Q: The target is a bacteriophage protein from Yersiniaceae: MRELKPNEQINRLSGAVKDMDCLSRQALSEIVAITDLLLHWMESPECYHHIDKVADALTLISYRAQETIDNVGREAESVGCEYVDHDRERRHAAAHQYKTGRGEHA

The starting antibody Fv, with heavy (HC) and light (LC) chains each numbered sequentially, is: VH: QVQLVQSEAEVKKPGSSVKVSCKASGGSFRHYEISWVRQAPGQGLEWMGGIFALAGKANYAQKFQGRVTITADKSTSTAYMELSSLRSEDTAVYYCARRSFHYYDDYERAFEYWGQGTLVTVSS VL: DIQMTQSPSSLSASVGDRVTITCRASQSVGYYLNWYQQKPGKAPKLLIYAAYDLYSGVPSRFSGSGSGTDFTLTISSLQPEDFATYYCQQERYGTSTFGQGTKVEIK

A: All structures and binding outcomes here come from computation, not measurement.

Q: What happens with HC L54→F, HC Y103→N and LC Y52→Q?

A: A predicted loss. In the parent sequence, HC L54 (CDR-H2) packs against target D56, T59 and L60, HC Y103 (CDR-H3) against target Q66, and LC Y52 (CDR-L2) against target H92, A93 and H96. The variant cannot be placed reliably, so its contacts offer no explanation.

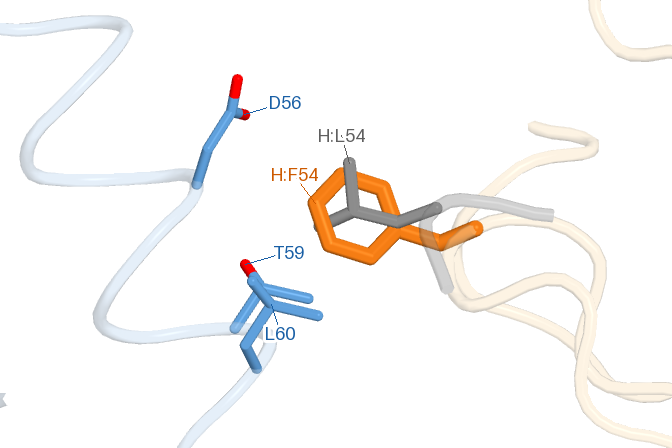
HC L54→F by target D56, T59 and L60, with the old side chain gray, the new orange and target residues blue. These views use one predicted model apiece and draw its polar contacts as dashes; the discussion ignores those that don't recur across predictions.

Q: What about HC R30→K in CDR-H1 and LC G30→S in CDR-L1?

A: This brings a predicted gain and becomes the parent sequence. Lysine preserves the salt bridge to target D56, while serine adds a hydroxyl and hydrogen-bonds to target E89, which glycine only grazed. LC Y52 and D53 also gain hydrogen bonds to target H96. The added bonds may help, but neither swap is isolated.

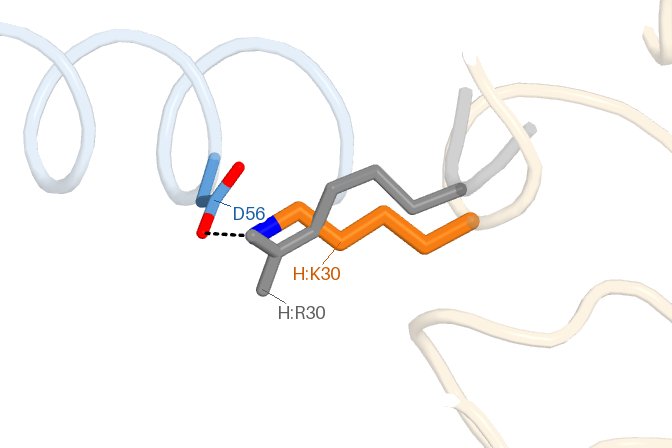
HC R30→K beside target D56.

Q: And HC L54→I with HC Y103→R and Y104→P in CDR-H3?

A: The predicted loss is large. Isoleucine, branched nearer the backbone, misses target T59; arginine gives up target Q66; and proline loses a faint touch on target R88. Light-chain packing on target E77 and A93 also disappears, suggesting a wider disturbance.

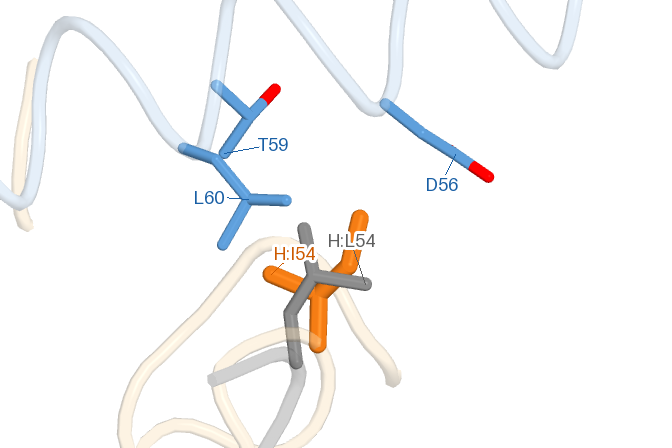
HC L54→I with target D56, T59 and L60.

Q: How do HC S28→N in CDR-H1, HC A110→Y in CDR-H3 and LC Y52→L fare?

A: They give a predicted gain and are carried forward. Neither heavy-chain position steadily contacts the target, before or after, and leucine keeps only tyrosine's packing on target H96. HC D105 gains a salt bridge to target R88, but other contacts vanish, so the cause is unclear.

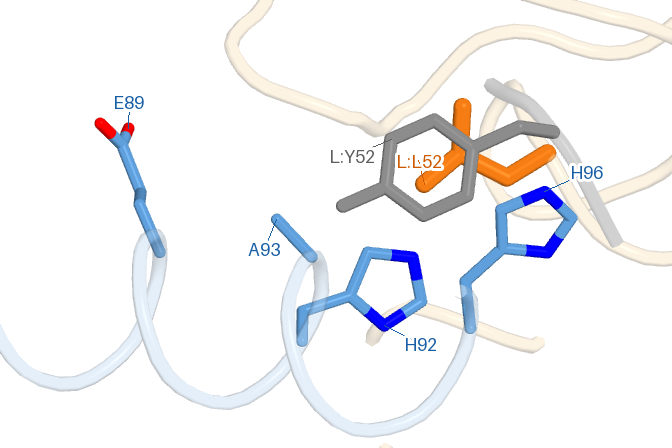
LC Y52→L near target E89, H92, A93 and H96.

Q: What does HC D106→P do alongside LC T95→S in CDR-L3?

A: The prediction is essentially unchanged, so the parent sequence stays. Proline trades a salt bridge with target R88 for packing, and serine loses a marginal contact with target R74. HC D105's bridge to target R88 goes too, so these bridges appear dispensable here.

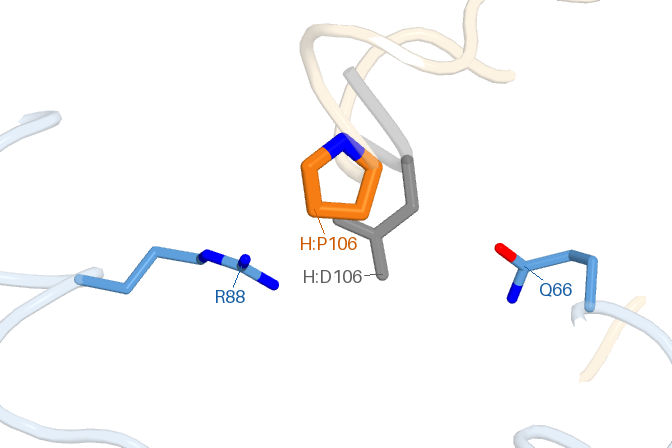
HC D106→P with target Q66 and R88.

Q: Suppose the swaps are LC Q27→E and Y31→W in CDR-L1, plus LC D53→L in CDR-L2?

A: The result is a predicted loss. Glutamate replaces a hydrogen bond to target E77 with a nearby like charge. Tryptophan packs on target E89 and H92 as tyrosine did, while leucine exchanges the salt bridge to target K99 for packing on target H92 and H96. Poorer charge matching is a plausible cause.

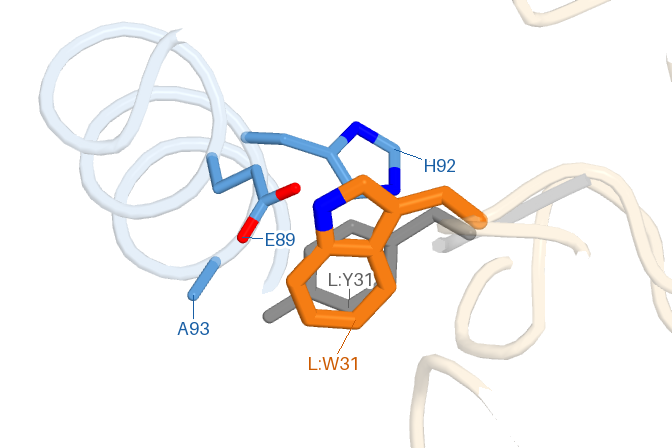
LC Y31→W with target E89, H92 and A93.

Q: What follows from HC F52→L in CDR-H2 and HC H102→N in CDR-H3?

A: No clear predicted change, and neither is kept. The smaller leucine holds target Y63 but loses T59, and asparagine drops a light touch on target S62. New packing by HC F101 on target Q66 and HC Y103 on target S62 may compensate.

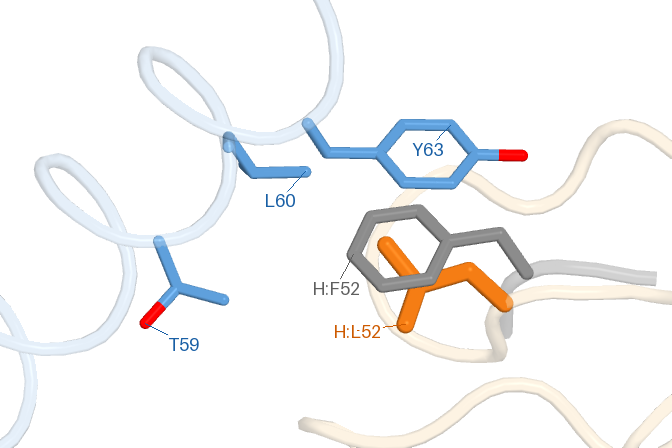
HC F52→L near target T59, L60 and Y63.

Q: How about HC H31→L in CDR-H1, HC D106→E and LC Y93→W in CDR-L3?

A: Together they make a predicted loss. Leucine packs on target T59 but cannot keep histidine's hydrogen bond to target D56. Glutamate still pairs with target R88, though HC D105 and LC Y32 lose their bonds to it. Tryptophan retains much of tyrosine's packing, but not its hydrogen bonds to target R74 and E82. These combined polar losses may be responsible.

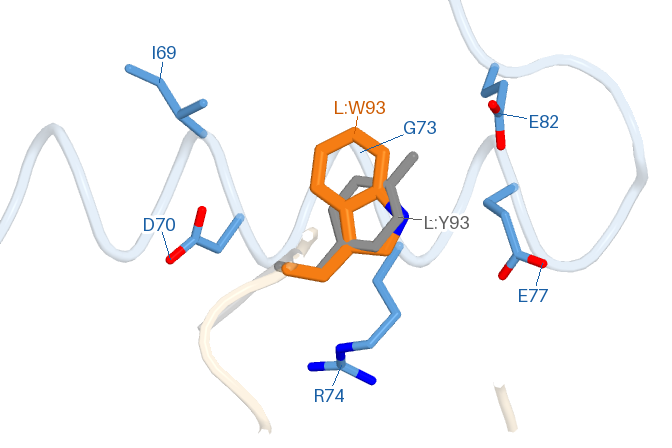
LC Y93→W among target I69, D70, G73, R74, E77 and E82.

Q: And HC H102→N with LC L33→F in CDR-L1 and LC E91→F in CDR-L3?

A: A predicted gain makes this the new parent sequence. None of the new side chains steadily touches the target, yet HC F101 gains packing on target Q66, and HC Y103 on target S62 and Q66. HC H102→N brought no gain in its earlier pairing, so the phenylalanines may contribute, perhaps by supporting the loops.

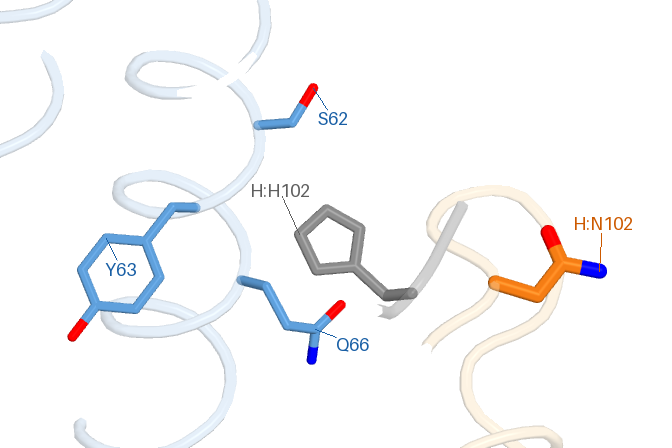
HC H102→N near target S62, Y63 and Q66.

Q: What comes of HC L54→F with LC A50→E and L52→Q in CDR-L2?

A: A large predicted loss. Phenylalanine misses target T59, and neighboring heavy-chain packing on target Y63 and Q66 disappears. Glutamate packs on and hydrogen-bonds to target H92, while glutamine retains only packing on target H96. A poorer heavy-chain fit could explain it, though the swaps are not separated.

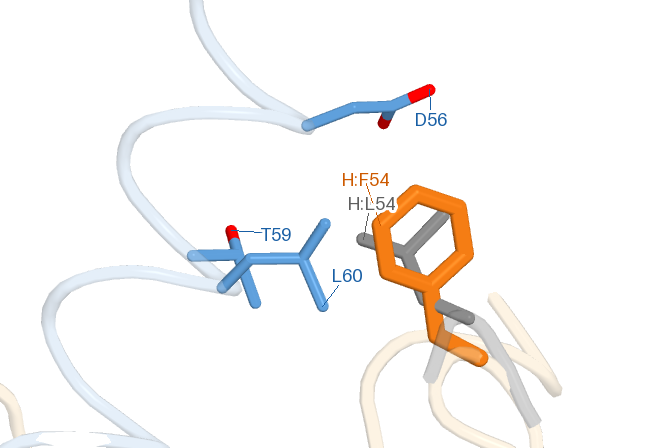
HC L54→F against target D56, T59 and L60.

Q: What about HC L54→R, HC Y107→D in CDR-H3 and LC Y93→E?

A: These produce a large predicted loss, with no trustworthy bound arrangement. Each puts a charge where an uncharged side chain packed: HC L54 around target L60, HC Y107 on target R88 and H92, and LC Y93 on target G73, R74 and E77. Those surfaces may prefer nonpolar cover.

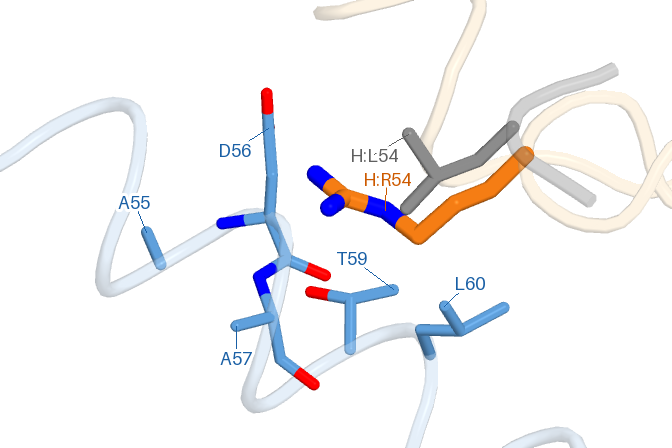
HC L54→R, laid onto the earlier design's pose, with target A55, D56, A57, T59 and L60.

Q: Do the reversions HC K30→R and LC L52→Y matter?

A: The prediction stays level, and the parent sequence stands. Arginine keeps the salt bridge to target D56, so either positive side chain seems suitable. Tyrosine adds hydrogen bonding to target H92 without evident benefit.

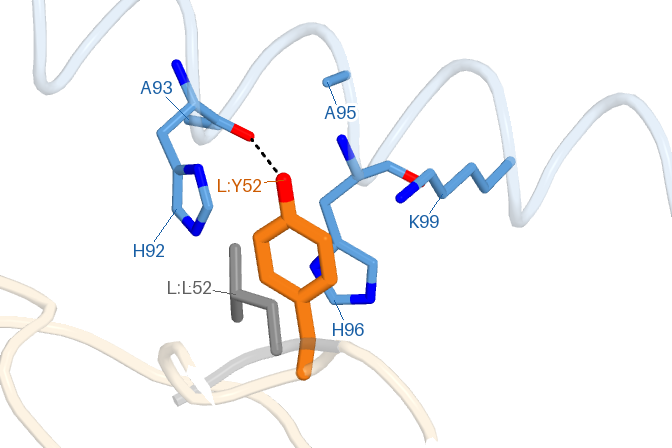
LC L52→Y with target H92, A93, A95, H96 and K99.

Q: How does the trial with HC Y103→F, LC S30→G and LC Y93→H go?

A: Neither a predicted gain nor a loss, so nothing is adopted. Phenylalanine keeps only target S62, and glycine forfeits the hydrogen bond to target E89. Histidine, aromatic and polar like tyrosine, preserves hydrogen bonds to target R74 and E82 and adds one to the target G73 backbone, possibly offsetting this.

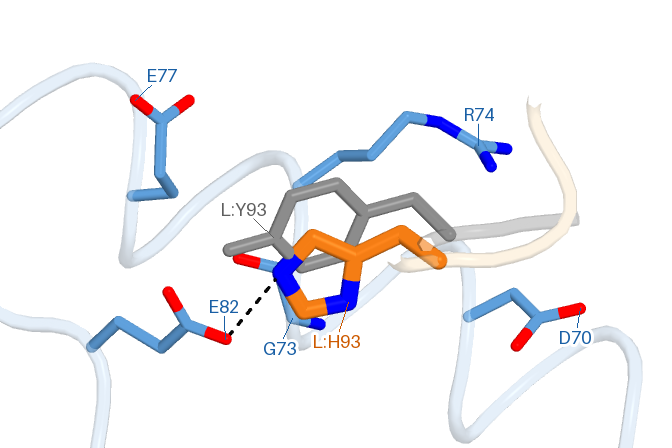
LC Y93→H among target D70, G73, R74, E77 and E82.

Q: And HC K57→W in CDR-H2 with LC L52→H?

A: They leave the prediction much the same and are not retained. Lysine bridged to target E67 but sat near the like-charged target R64; tryptophan instead packs on target L60, Y63 and R64, apparently an even trade. Histidine keeps leucine's packing on target H92 and H96 and hydrogen-bonds to both.

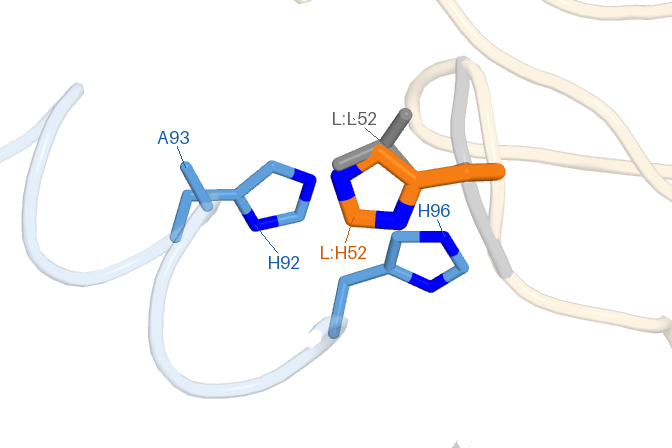
LC L52→H beside target H92, A93 and H96.

Q: What is the effect of HC H31→L with HC R109→N in CDR-H3?

A: Little predicted change, so the parent sequence remains. Leucine again keeps target T59 while losing the hydrogen bond to target D56, and neutral asparagine loses the salt bridge to target D70. Neither bond seems essential.

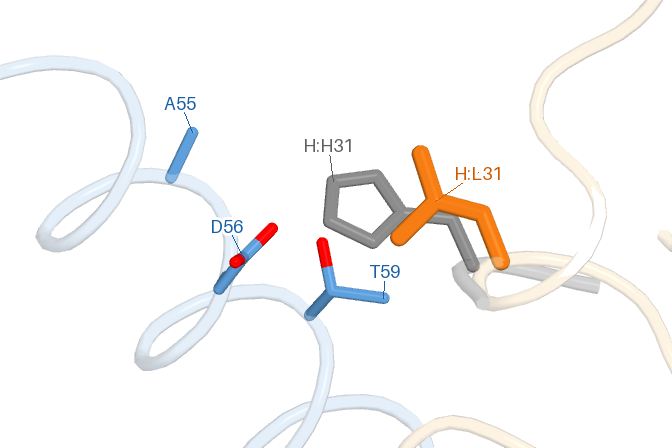
HC H31→L near target A55, D56 and T59.

Q: What about HC Y107→R and LC Y32→K in CDR-L1?

A: That pair yields a predicted loss. Arginine still packs on target R88 and H92 but brings like charges together, while lysine loses tyrosine's hydrogen bond to target R88. Added positive charge probably suits this patch poorly.

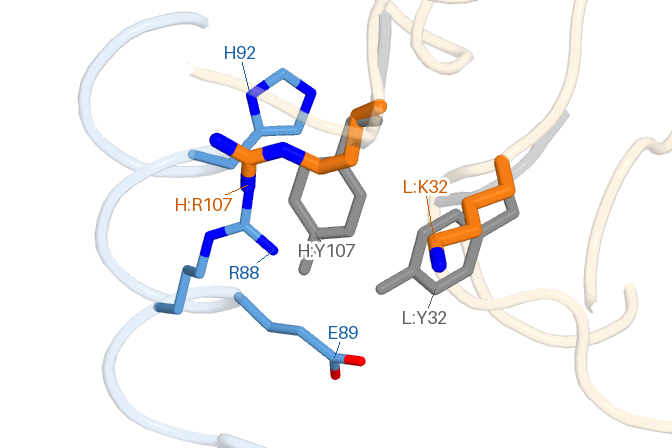
HC Y107→R and LC Y32→K with target R88, E89 and H92.

Q: What if LC F33→L accompanies LC L52→Y?

A: A loss is predicted. Tyrosine adds the same hydrogen bonds to target H92 as in its earlier, neutral trial, which points suspicion at LC F33→L. That position has no steady target contact, but HC F101 and Y103 both lose target Q66, consistent with indirect support from phenylalanine.

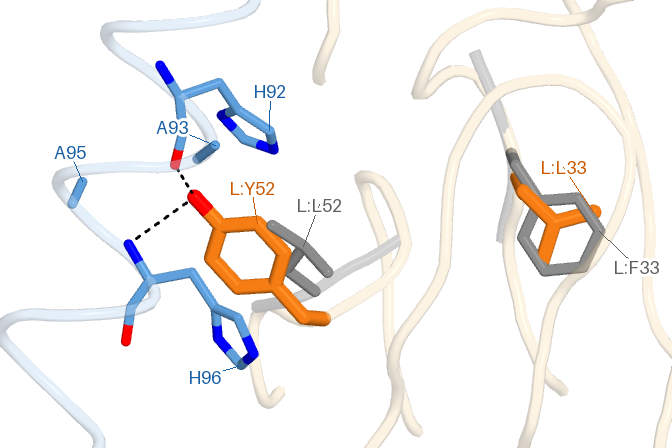
LC L52→Y and F33→L with target H92, A93, A95 and H96.

Q: And HC F101→V in CDR-H3, HC Y103→R and LC S30→G?

A: No appreciable predicted difference, so these are set aside. Valine loses target Q66, arginine only brushes target T59 and S62, and glycine drops the bond to target E89. HC F52 picks up target T59, but the contacts do not really explain this tolerance.

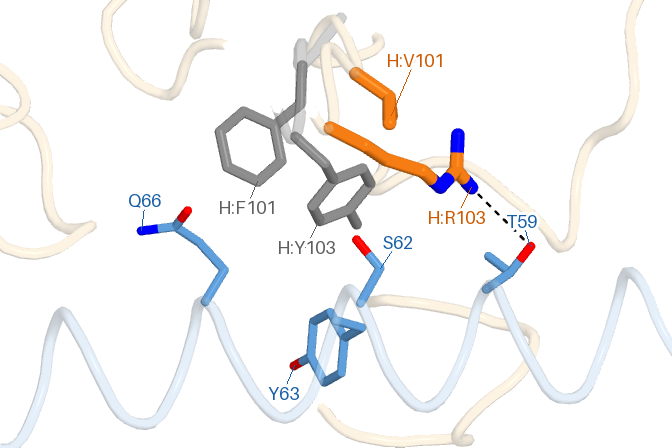
HC Y103→R and F101→V near target T59, S62, Y63 and Q66.

Q: Which design is best overall?

A: The parent sequence carrying HC N28, K30, N102 and Y110 with LC S30, F33, L52 and F91, a large predicted gain over the start with a confidently modelled interface: VH: QVQLVQSEAEVKKPGSSVKVSCKASGGNFKHYEISWVRQAPGQGLEWMGGIFALAGKANYAQKFQGRVTITADKSTSTAYMELSSLRSEDTAVYYCARRSFNYYDDYERYFEYWGQGTLVTVSS VL: DIQMTQSPSSLSASVGDRVTITCRASQSVSYYFNWYQQKPGKAPKLLIYAALDLYSGVPSRFSGSGSGTDFTLTISSLQPEDFATYYCQQFRYGTSTFGQGTKVEIK

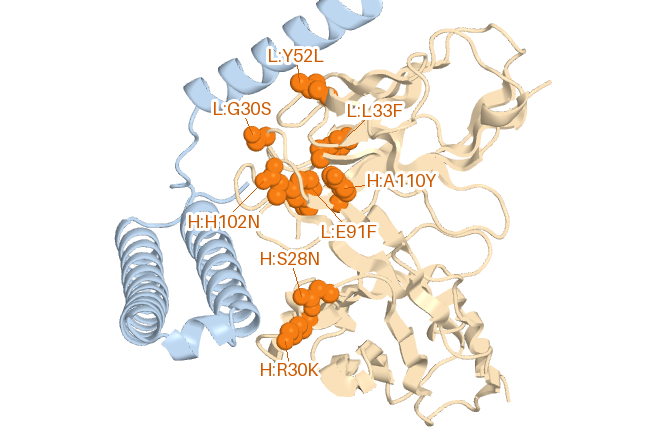
The final complex, target pale blue and binder pale orange, with side chains that differ from the start as orange spheres.

Q: What does this target want from a binder?

A: The predictions favor leucine at HC 54 against target D56, T59 and L60; every replacement accompanies a predicted loss, though always alongside other swaps. They favor lysine or arginine at HC 30 for target D56, and tyrosine or histidine at LC 93 for packing and hydrogen bonding around target R74 and E82.

Around target R88 and H92, they favor tyrosines at HC 107 and LC 32, with phenylalanine at LC 33 as possible indirect support. LC 52 accepts leucine, tyrosine or histidine, and HC 57, 101, 103 and 109 tolerate some change.

They disfavor added positive charge near target R88, negative charge near target E77, and charges in place of the main packing residues. Extra hydrogen bonds alone do not ensure a predicted gain.